Side-chain replacements in a minibinder against 6-carboxy-5,6,7,8-tetrahydropterin synthase

Target, the synthase from Acidobacteriota: MPIAHFTRRYRLSASHRLHAPSLNDQQNRDTYGKCNNPYGHGHNYFVEVTVAGPIDPETGFVVDMPKLDALAKRELIDRFDAQHMNADPVFNGDFVPSTENLGIEVERVFRRAVPLLDPTCQLRLHRIRIEETKNNSFDLLAPGQIDALIPHEQHALQPIA

Starting binder: SNYNEKEREELLKLLDEVVQKMKKKGYSEEVIQRVINEFLFAIDETDMPFELIKEILIDWLKQ

This is the structural model for those sequences.
């Protein structure tokens, strides 16, 4: 059964300020520059969610797109679009709302939920990609992708049972 | 577990309803067991928020 990858792309606009409590004011200004502005600033993001799984022989699809879109609406769009990201509880302490840390949070949420969107529980998150600008992007490979670079035995042939 | 006893009991009741629906639809025992195992893993071994996994289970019941 072929394993295929499928990507959905979601748009959101959000503001943020990058400020780490463990750094003093000068360290924060030096580290984050304009992103340390106390009033914050905004970005338009495109967030790509790539899932991987078998192609369903009955439907010809890898994923139920409405289910993936509903997850993204709840956990990405409703949460961050038109919001100040610093207000989200996940961005506390030194976990500042950088593009990288946004990607880490999105990967965490989708990694644990994506398998439950498939009626046979074989779907896995493959990659989160965030485009902050036309020229700037961040890619986070899910742990299973990293494991794919390691010999088959180390992926552990996990029985589904 | 991420959930108190009452929350976990609620999720397990929803999962049982999903399983009964899958049996009525004619899913094999192997597939049903895999679904059970994946949901139990999410409930017991991850930090998935209660409201998220509950909403996912409800979505399964709408199918």
């Amino acid at each position: 059964m072929p394993i295929a990858h499928f990507t959905r792309r979601y748009r959101l606009s959000a503001s943020h300020r990058l400020h780490a409590p463990s750094l003093n004011d000068q360290q924060n200004r030096d580290t984050y520059g304009k992103c340390n502005n106390p009033y914050g600033h905004g970005h338009n993001y495109f967030v790509e969610v790539t899932v991987a799984g078998p192609i369903d022989p009955e439907t010809g699809f890898v994923v139920d797109m409405p289910k993936l879109d509903a997850l993204a609406k709840r956990e990405l769009i409703d949460r961050f679009d038109a919001q100040h990201m610093n207000a989200d509880p996940v961005f506390n302490g030194d976990f500042v709302p950088s593009t990288e840390n946004l990607g880490i949070e999105v990967e965490r949420v989708f990694r644990r939920a994506v398998p439950l969107l498939d009626p046979t529980c074989q779907l896995r998150l493959h990659r989160i990609r965030i485009e902050e600008t036309k020229n700037n992007s961040f890619d986070l490979l899910a742990p299973g992708q990293i494991d794919a670079l390691i010999p088959h035995e180390q992926h552990a042939l996990q029985p589904i049972a | 577990s991420n959930y108190n006893e009452k929350e976990r009991e609620e999720l397990l009741k929803l999962l049982d309803e999903v399983v009964q629906k899958m049996k009525k639809k004619g899913y094999s025992e192997e597939v049903i067991q895999r679904v059970i195992n994946e949901f139990l893993f999410a409930i017991d071994e991850t930090d998935m928020p209660f409201e998220l996994i509950k909403e996912i289970l409800i979505d399964w019941l709408k199918q």

The target site combines charged helical residues (K67, R74, E75, R108, R112), a nonpolar patch at A113 and L116, a loop from D118 to Q122, and R124 on a strand. The binder meets it with helices 2 and 3 and their connecting loop. The binder has 63 residues, so every higher number belongs to the target. All structures and effects on binding here are computed, not measured.

Is the I56→E candidate predicted to bind more strongly than the starting design? No, more weakly. I56, on helix 3, rests against target L116, whereas the glutamate variant cannot be placed reliably. A charge probably suits this nonpolar patch poorly.

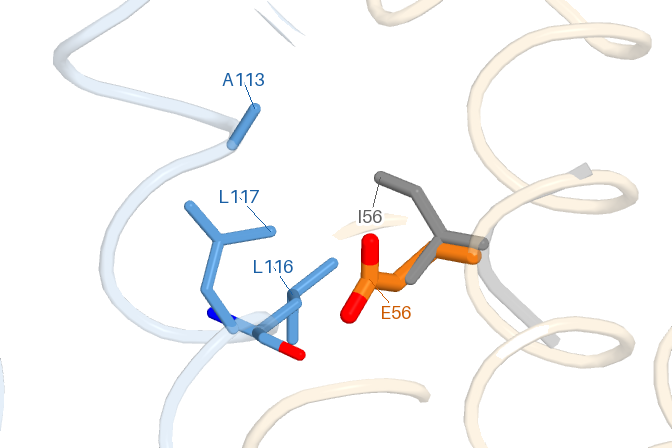
I56→E overlaid on the earlier pose, with the old side chain gray, the new one orange, and target A113, L116 and L117 blue. Throughout, dashed lines are the polar contacts of just the one model drawn; the text counts only contacts that most of the models share.

Is L52→V predicted to make a better binder? No, a worse one. L52, on helix 3, lies against target R74 and E75. With valine the binding mode is uncertain; its shorter, beta-branched side chain may fit less well or favor the helix less.

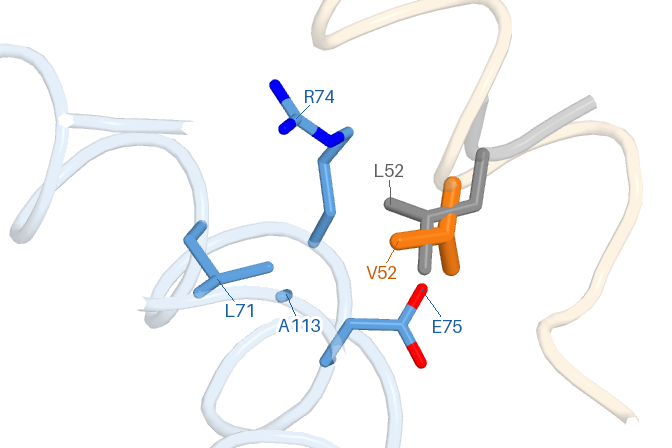
L52→V beside target L71, R74, E75 and A113.

Are L52→I and E55→D together expected to increase affinity? No, a decrease is expected. Both original helix 3 residues touch target R74, E55 through a salt bridge. The candidate has no dependable placement, and neither replacement can be blamed alone.

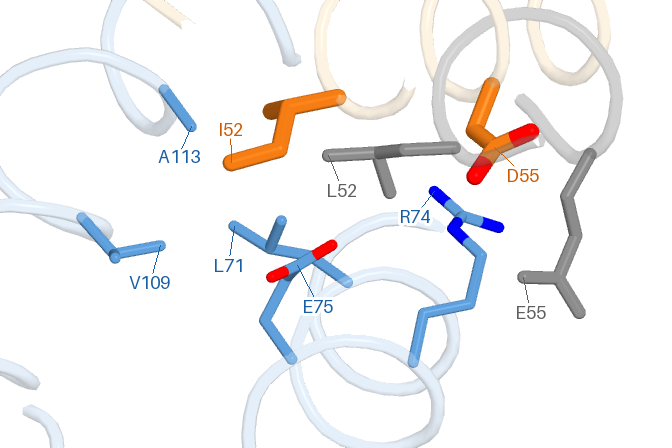
L52→I and E55→D with target L71, R74, E75, V109 and A113.

Do E55→I and I56→V push predicted affinity up or down? Down. The pair removes the charge that meets target R74 and shortens the side chain against L116. Either could matter, and the modelled complex is too uncertain to say more.

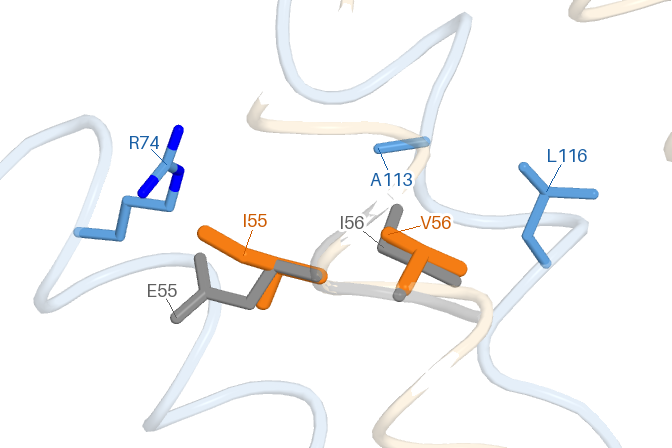
E55→I and I56→V overlaid on the earlier pose, near target R74, A113 and L116.

After E38→Q, does the modelled binder attach better? Yes, it does, and this candidate becomes the current lead. On helix 2, glutamine gives up the salt bridge to target R124, keeps C121 and adds L116. Binder Y27 and V35 gain P119 and A42 gains L116, while some contacts lapse, including the E55 salt bridge. A neutral amide may sit more comfortably beside the nonpolar patch.

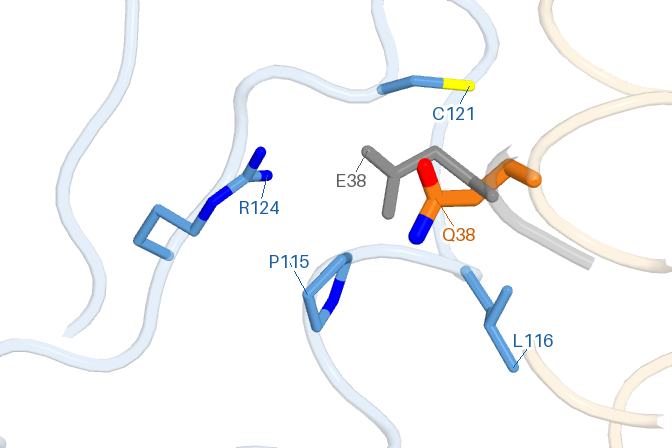
E38→Q among target P115, L116, C121 and R124.

Compared with the current lead, do E55→W and I56→A improve predicted binding? No, it declines sharply. No trustworthy arrangement emerges. Added bulk near target R74, or the loss of isoleucine's contact with A113 and L116, could be responsible.

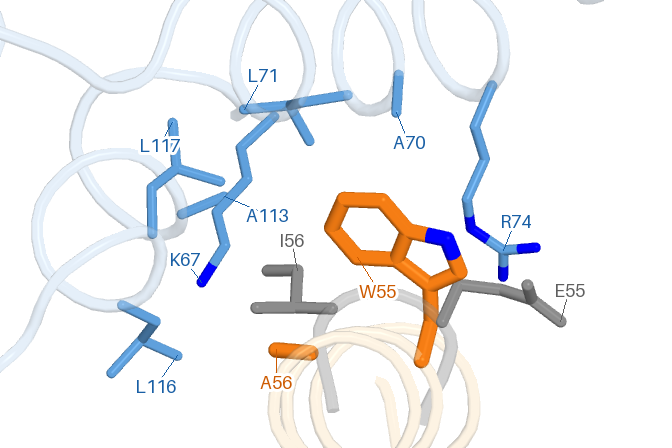
E55→W and I56→A with target residues including R74, A113 and L116.

Is the W60→N candidate computed to be a stronger binder? No, about equivalent. On helix 3, W60 contacts target K67 and L117 through P119, and hydrogen-bonds to the L116 backbone. Asparagine only grazes K67, but the binder shifts, bringing its Y27, V31 and V35 against T120, which may compensate.

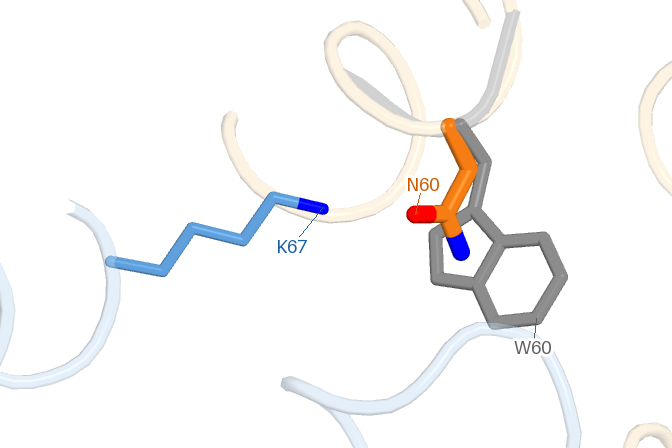
W60→N near target K67, with the old binder overlaid on the new pose.

Is Q38→N predicted to give the better binder? No, a worse one. The shorter amide keeps target L116 and C121 and adds a hydrogen bond to the P115 backbone, but binder R34 loses its bond to the T120 backbone. That trade may be unfavorable.

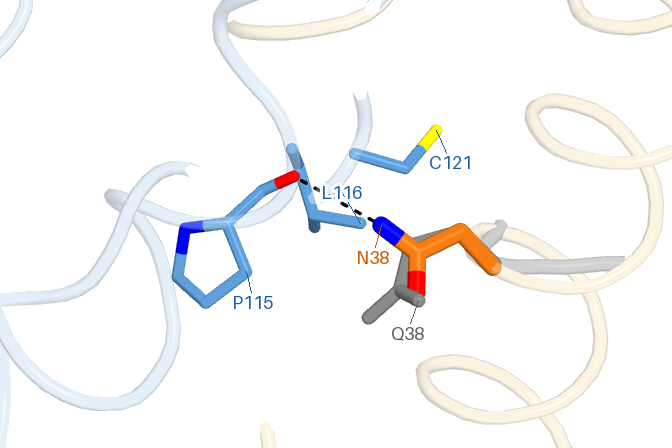
Q38→N beside target P115, L116 and C121.

Is W60→H expected to increase affinity? Yes, a large increase is expected, making this the current lead. Histidine retains the hydrogen bond to the target L116 backbone and the contact with P119. The binder shifts, its Y27 and V31 meeting T120 and its R34 reaching Q122. Asparagine brings similar T120 contacts without that bond, so histidine may succeed by being smaller than tryptophan while still anchoring helix 3.

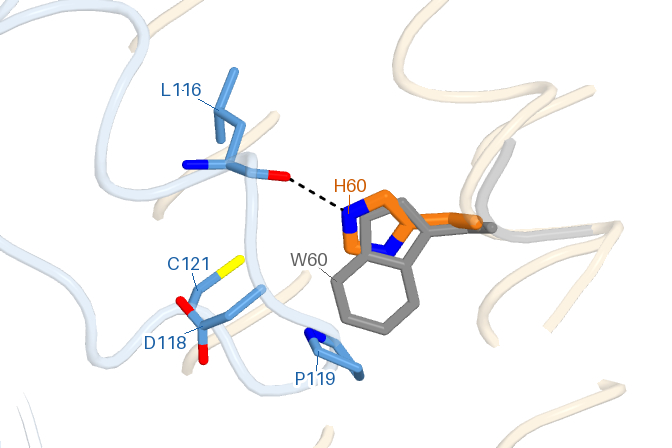
W60→H near target L116, D118, P119 and C121, with the old binder overlaid on the new pose.

Does E51→G move predicted affinity up or down? Neither, it seems, and the current lead stands. Binder E51 only brushes target R74 and glycine makes no lasting contact, so there is apparently little to lose.

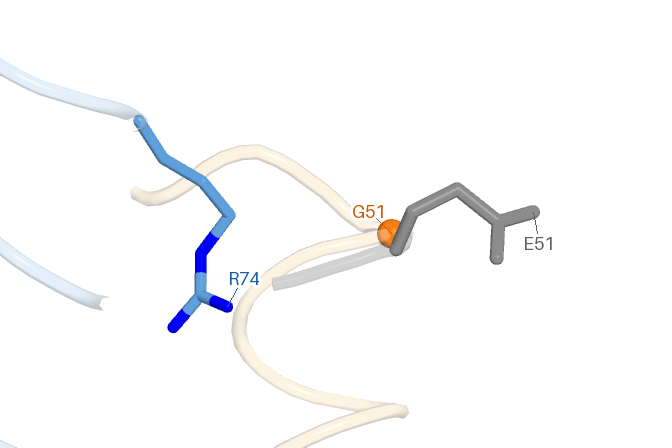
E51→G near target R74.

After V31→D and E55→D, is the binder expected to attach better? Yes, and both replacements are carried forward. D31, on helix 2, touches target T120 as valine does, and D55 forms the same salt bridge to R74 as E55 in the preceding lead. Binder F39 gains C121 while Q63 loses its hold on P119. These contacts do not clearly explain the gain, and neither replacement is tested alone.

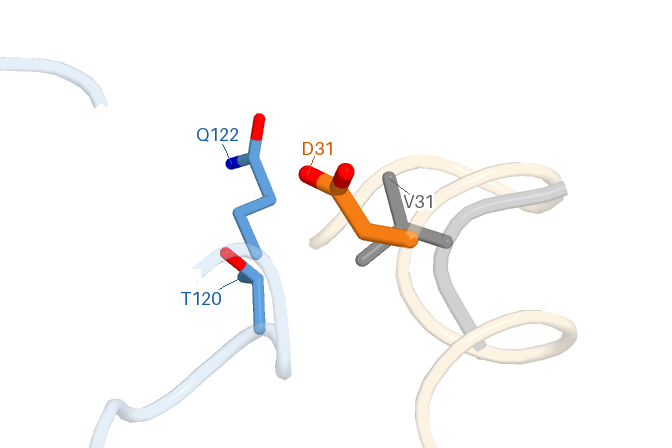
V31→D beside target T120 and Q122.

Against the current lead, does V35→L improve computed binding? No, it falls steeply. V35, on helix 2, nestles against target T120 and C121; leucine meets P119 and C121 instead. The binder moves, separating its R34 from Q122, Q38 from P115 and F39 from C121. Despite new contacts elsewhere, the larger side chain seems to displace the helix from a better fit.

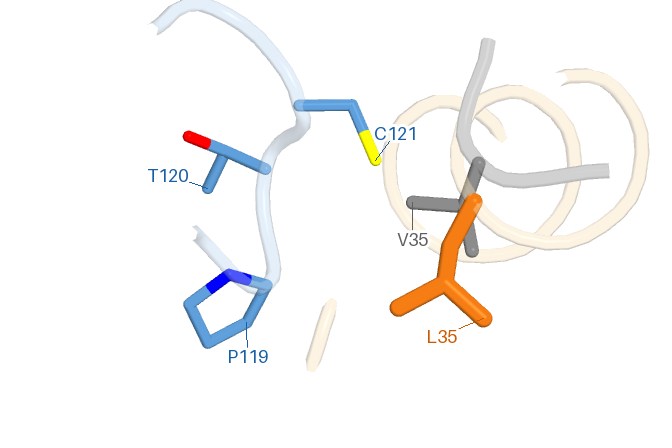
V35→L with target P119, T120 and C121.

Is the F41→Y candidate a stronger binder in the predictions? No, equivalent, and it is not kept. F41, on helix 2, has no consistent target partner, and tyrosine merely skims target R111, suggesting a peripheral position.

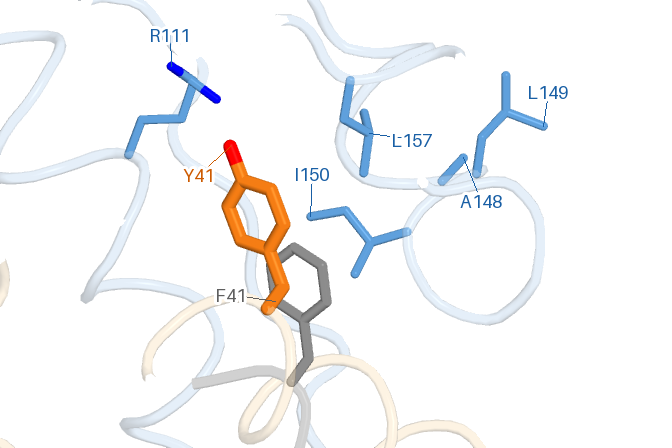
F41→Y near target R111, A148, L149, I150 and L157.

Is R34→V predicted to be the better binder? No, it is predicted worse. From helix 2, arginine hydrogen-bonds to the target T120 backbone and lies along C121 and Q122. Valine scarcely reaches T120 and C121, and binder Q38 loses P115. The position probably needs more reach or a polar interaction.

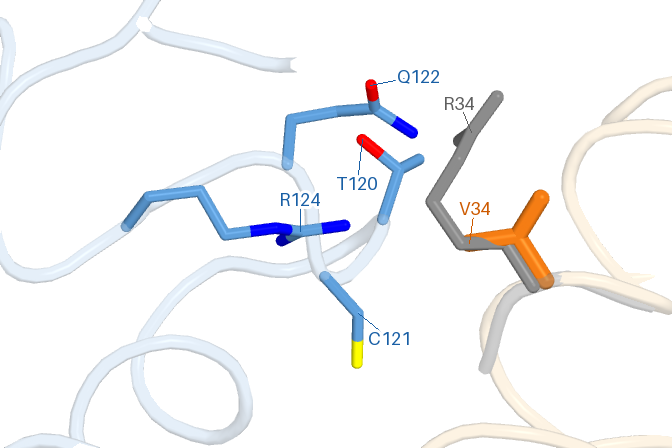
R34→V with target T120, C121, Q122 and R124.

Is F41→W expected to raise affinity? No, little change is expected, so F41 stays. The larger ring reaches target R112 and P159, but these added contacts bring no evident benefit.

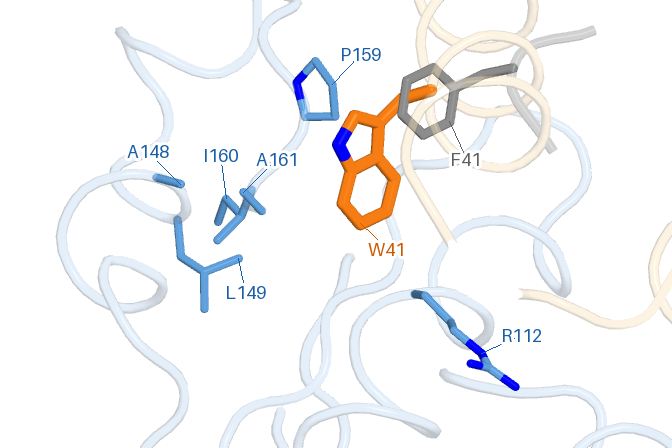
F41→W with target residues including R112, A148 and P159.

Does M48→W send predicted affinity up or down? Far down. In the binder's connecting loop, both side chains contact target R112, A113 and L116. With tryptophan, however, binder D47 loses its salt bridge to R112, L52 loses L71 and F39 loses C121. The rigid ring likely disturbs its neighbors where flexible methionine fits.

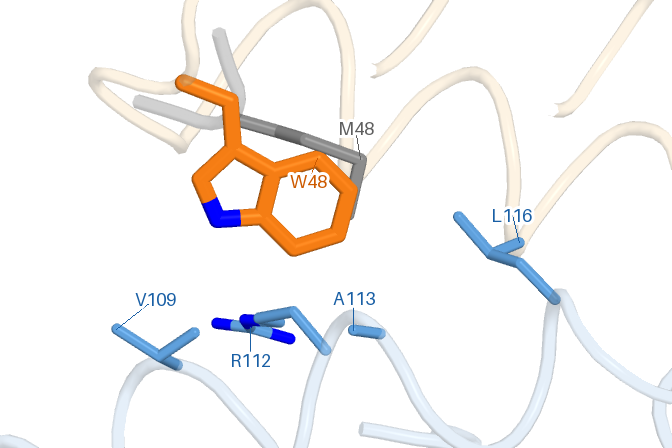
M48→W among target V109, R112, A113 and L116.

After R34→E, does the modelled binder attach better? No, about as before, and R34 remains. Glutamate gives up arginine's contacts with target T120, C121 and Q122 but forms a salt bridge with R124. Unlike valine, it appears to replace what it loses.

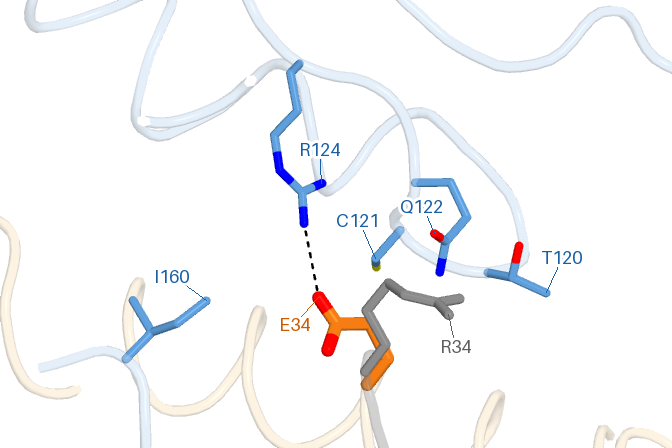
R34→E near target T120, C121, Q122, R124 and I160.

Compared with the current lead, does Q63→M improve predicted binding? No, it is on a par and is not adopted. At the binder's C-terminus, methionine turns glancing contacts with target K67 and P119 into fuller ones. A mobile chain end may gain little from them.

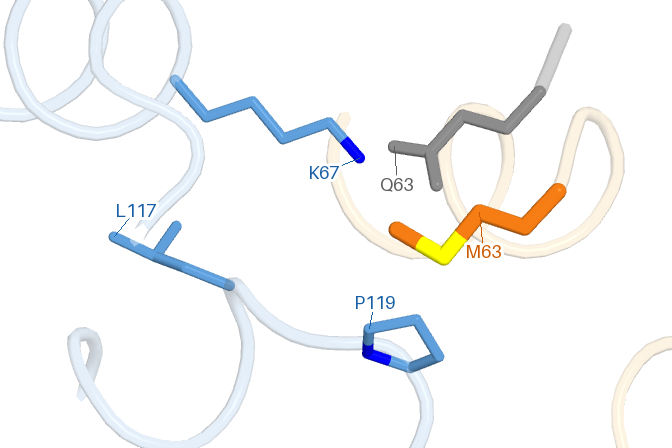
Q63→M beside target K67, L117 and P119.

The best design carries V31→D, E38→Q, E55→D and W60→H. Its interface is modelled with confidence, and it is predicted to bind far better than the start.

Final binder: SNYNEKEREELLKLLDEVVQKMKKKGYSEEDIQRVINQFLFAIDETDMPFELIKDILIDHLKQ

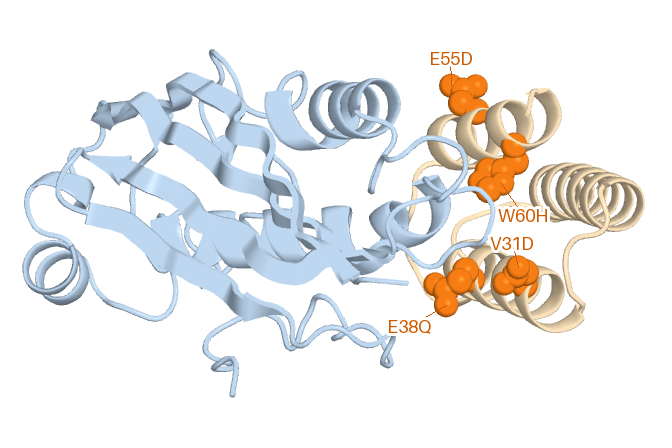
The final complex, with the target pale blue, the binder pale orange, and side chains that differ from the start as orange spheres.

The predictions favor a nonpolar center, with binder F39, M48 and I56 around target L116, and L52 against L71, R74 and E75. Acidic side chains flank it: D47 pairs with target R108 and R112, and D55 with R74, although aspartate at 55 improves the prediction only in a pair with D31. Along the target loop, they favor histidine at 60 for a compact backbone hydrogen bond, glutamine at 38, a small valine at 35, and a side chain at 34 long and polar enough to find a partner.

They argue against extra bulk at 35 or 48, glutamate at 56, valine at 34 or 52, and shortening 38 to asparagine. The replacements tried at 41, 51 and 63 make little predicted difference, so a close fit at the center appears to matter more than added contacts at the edge.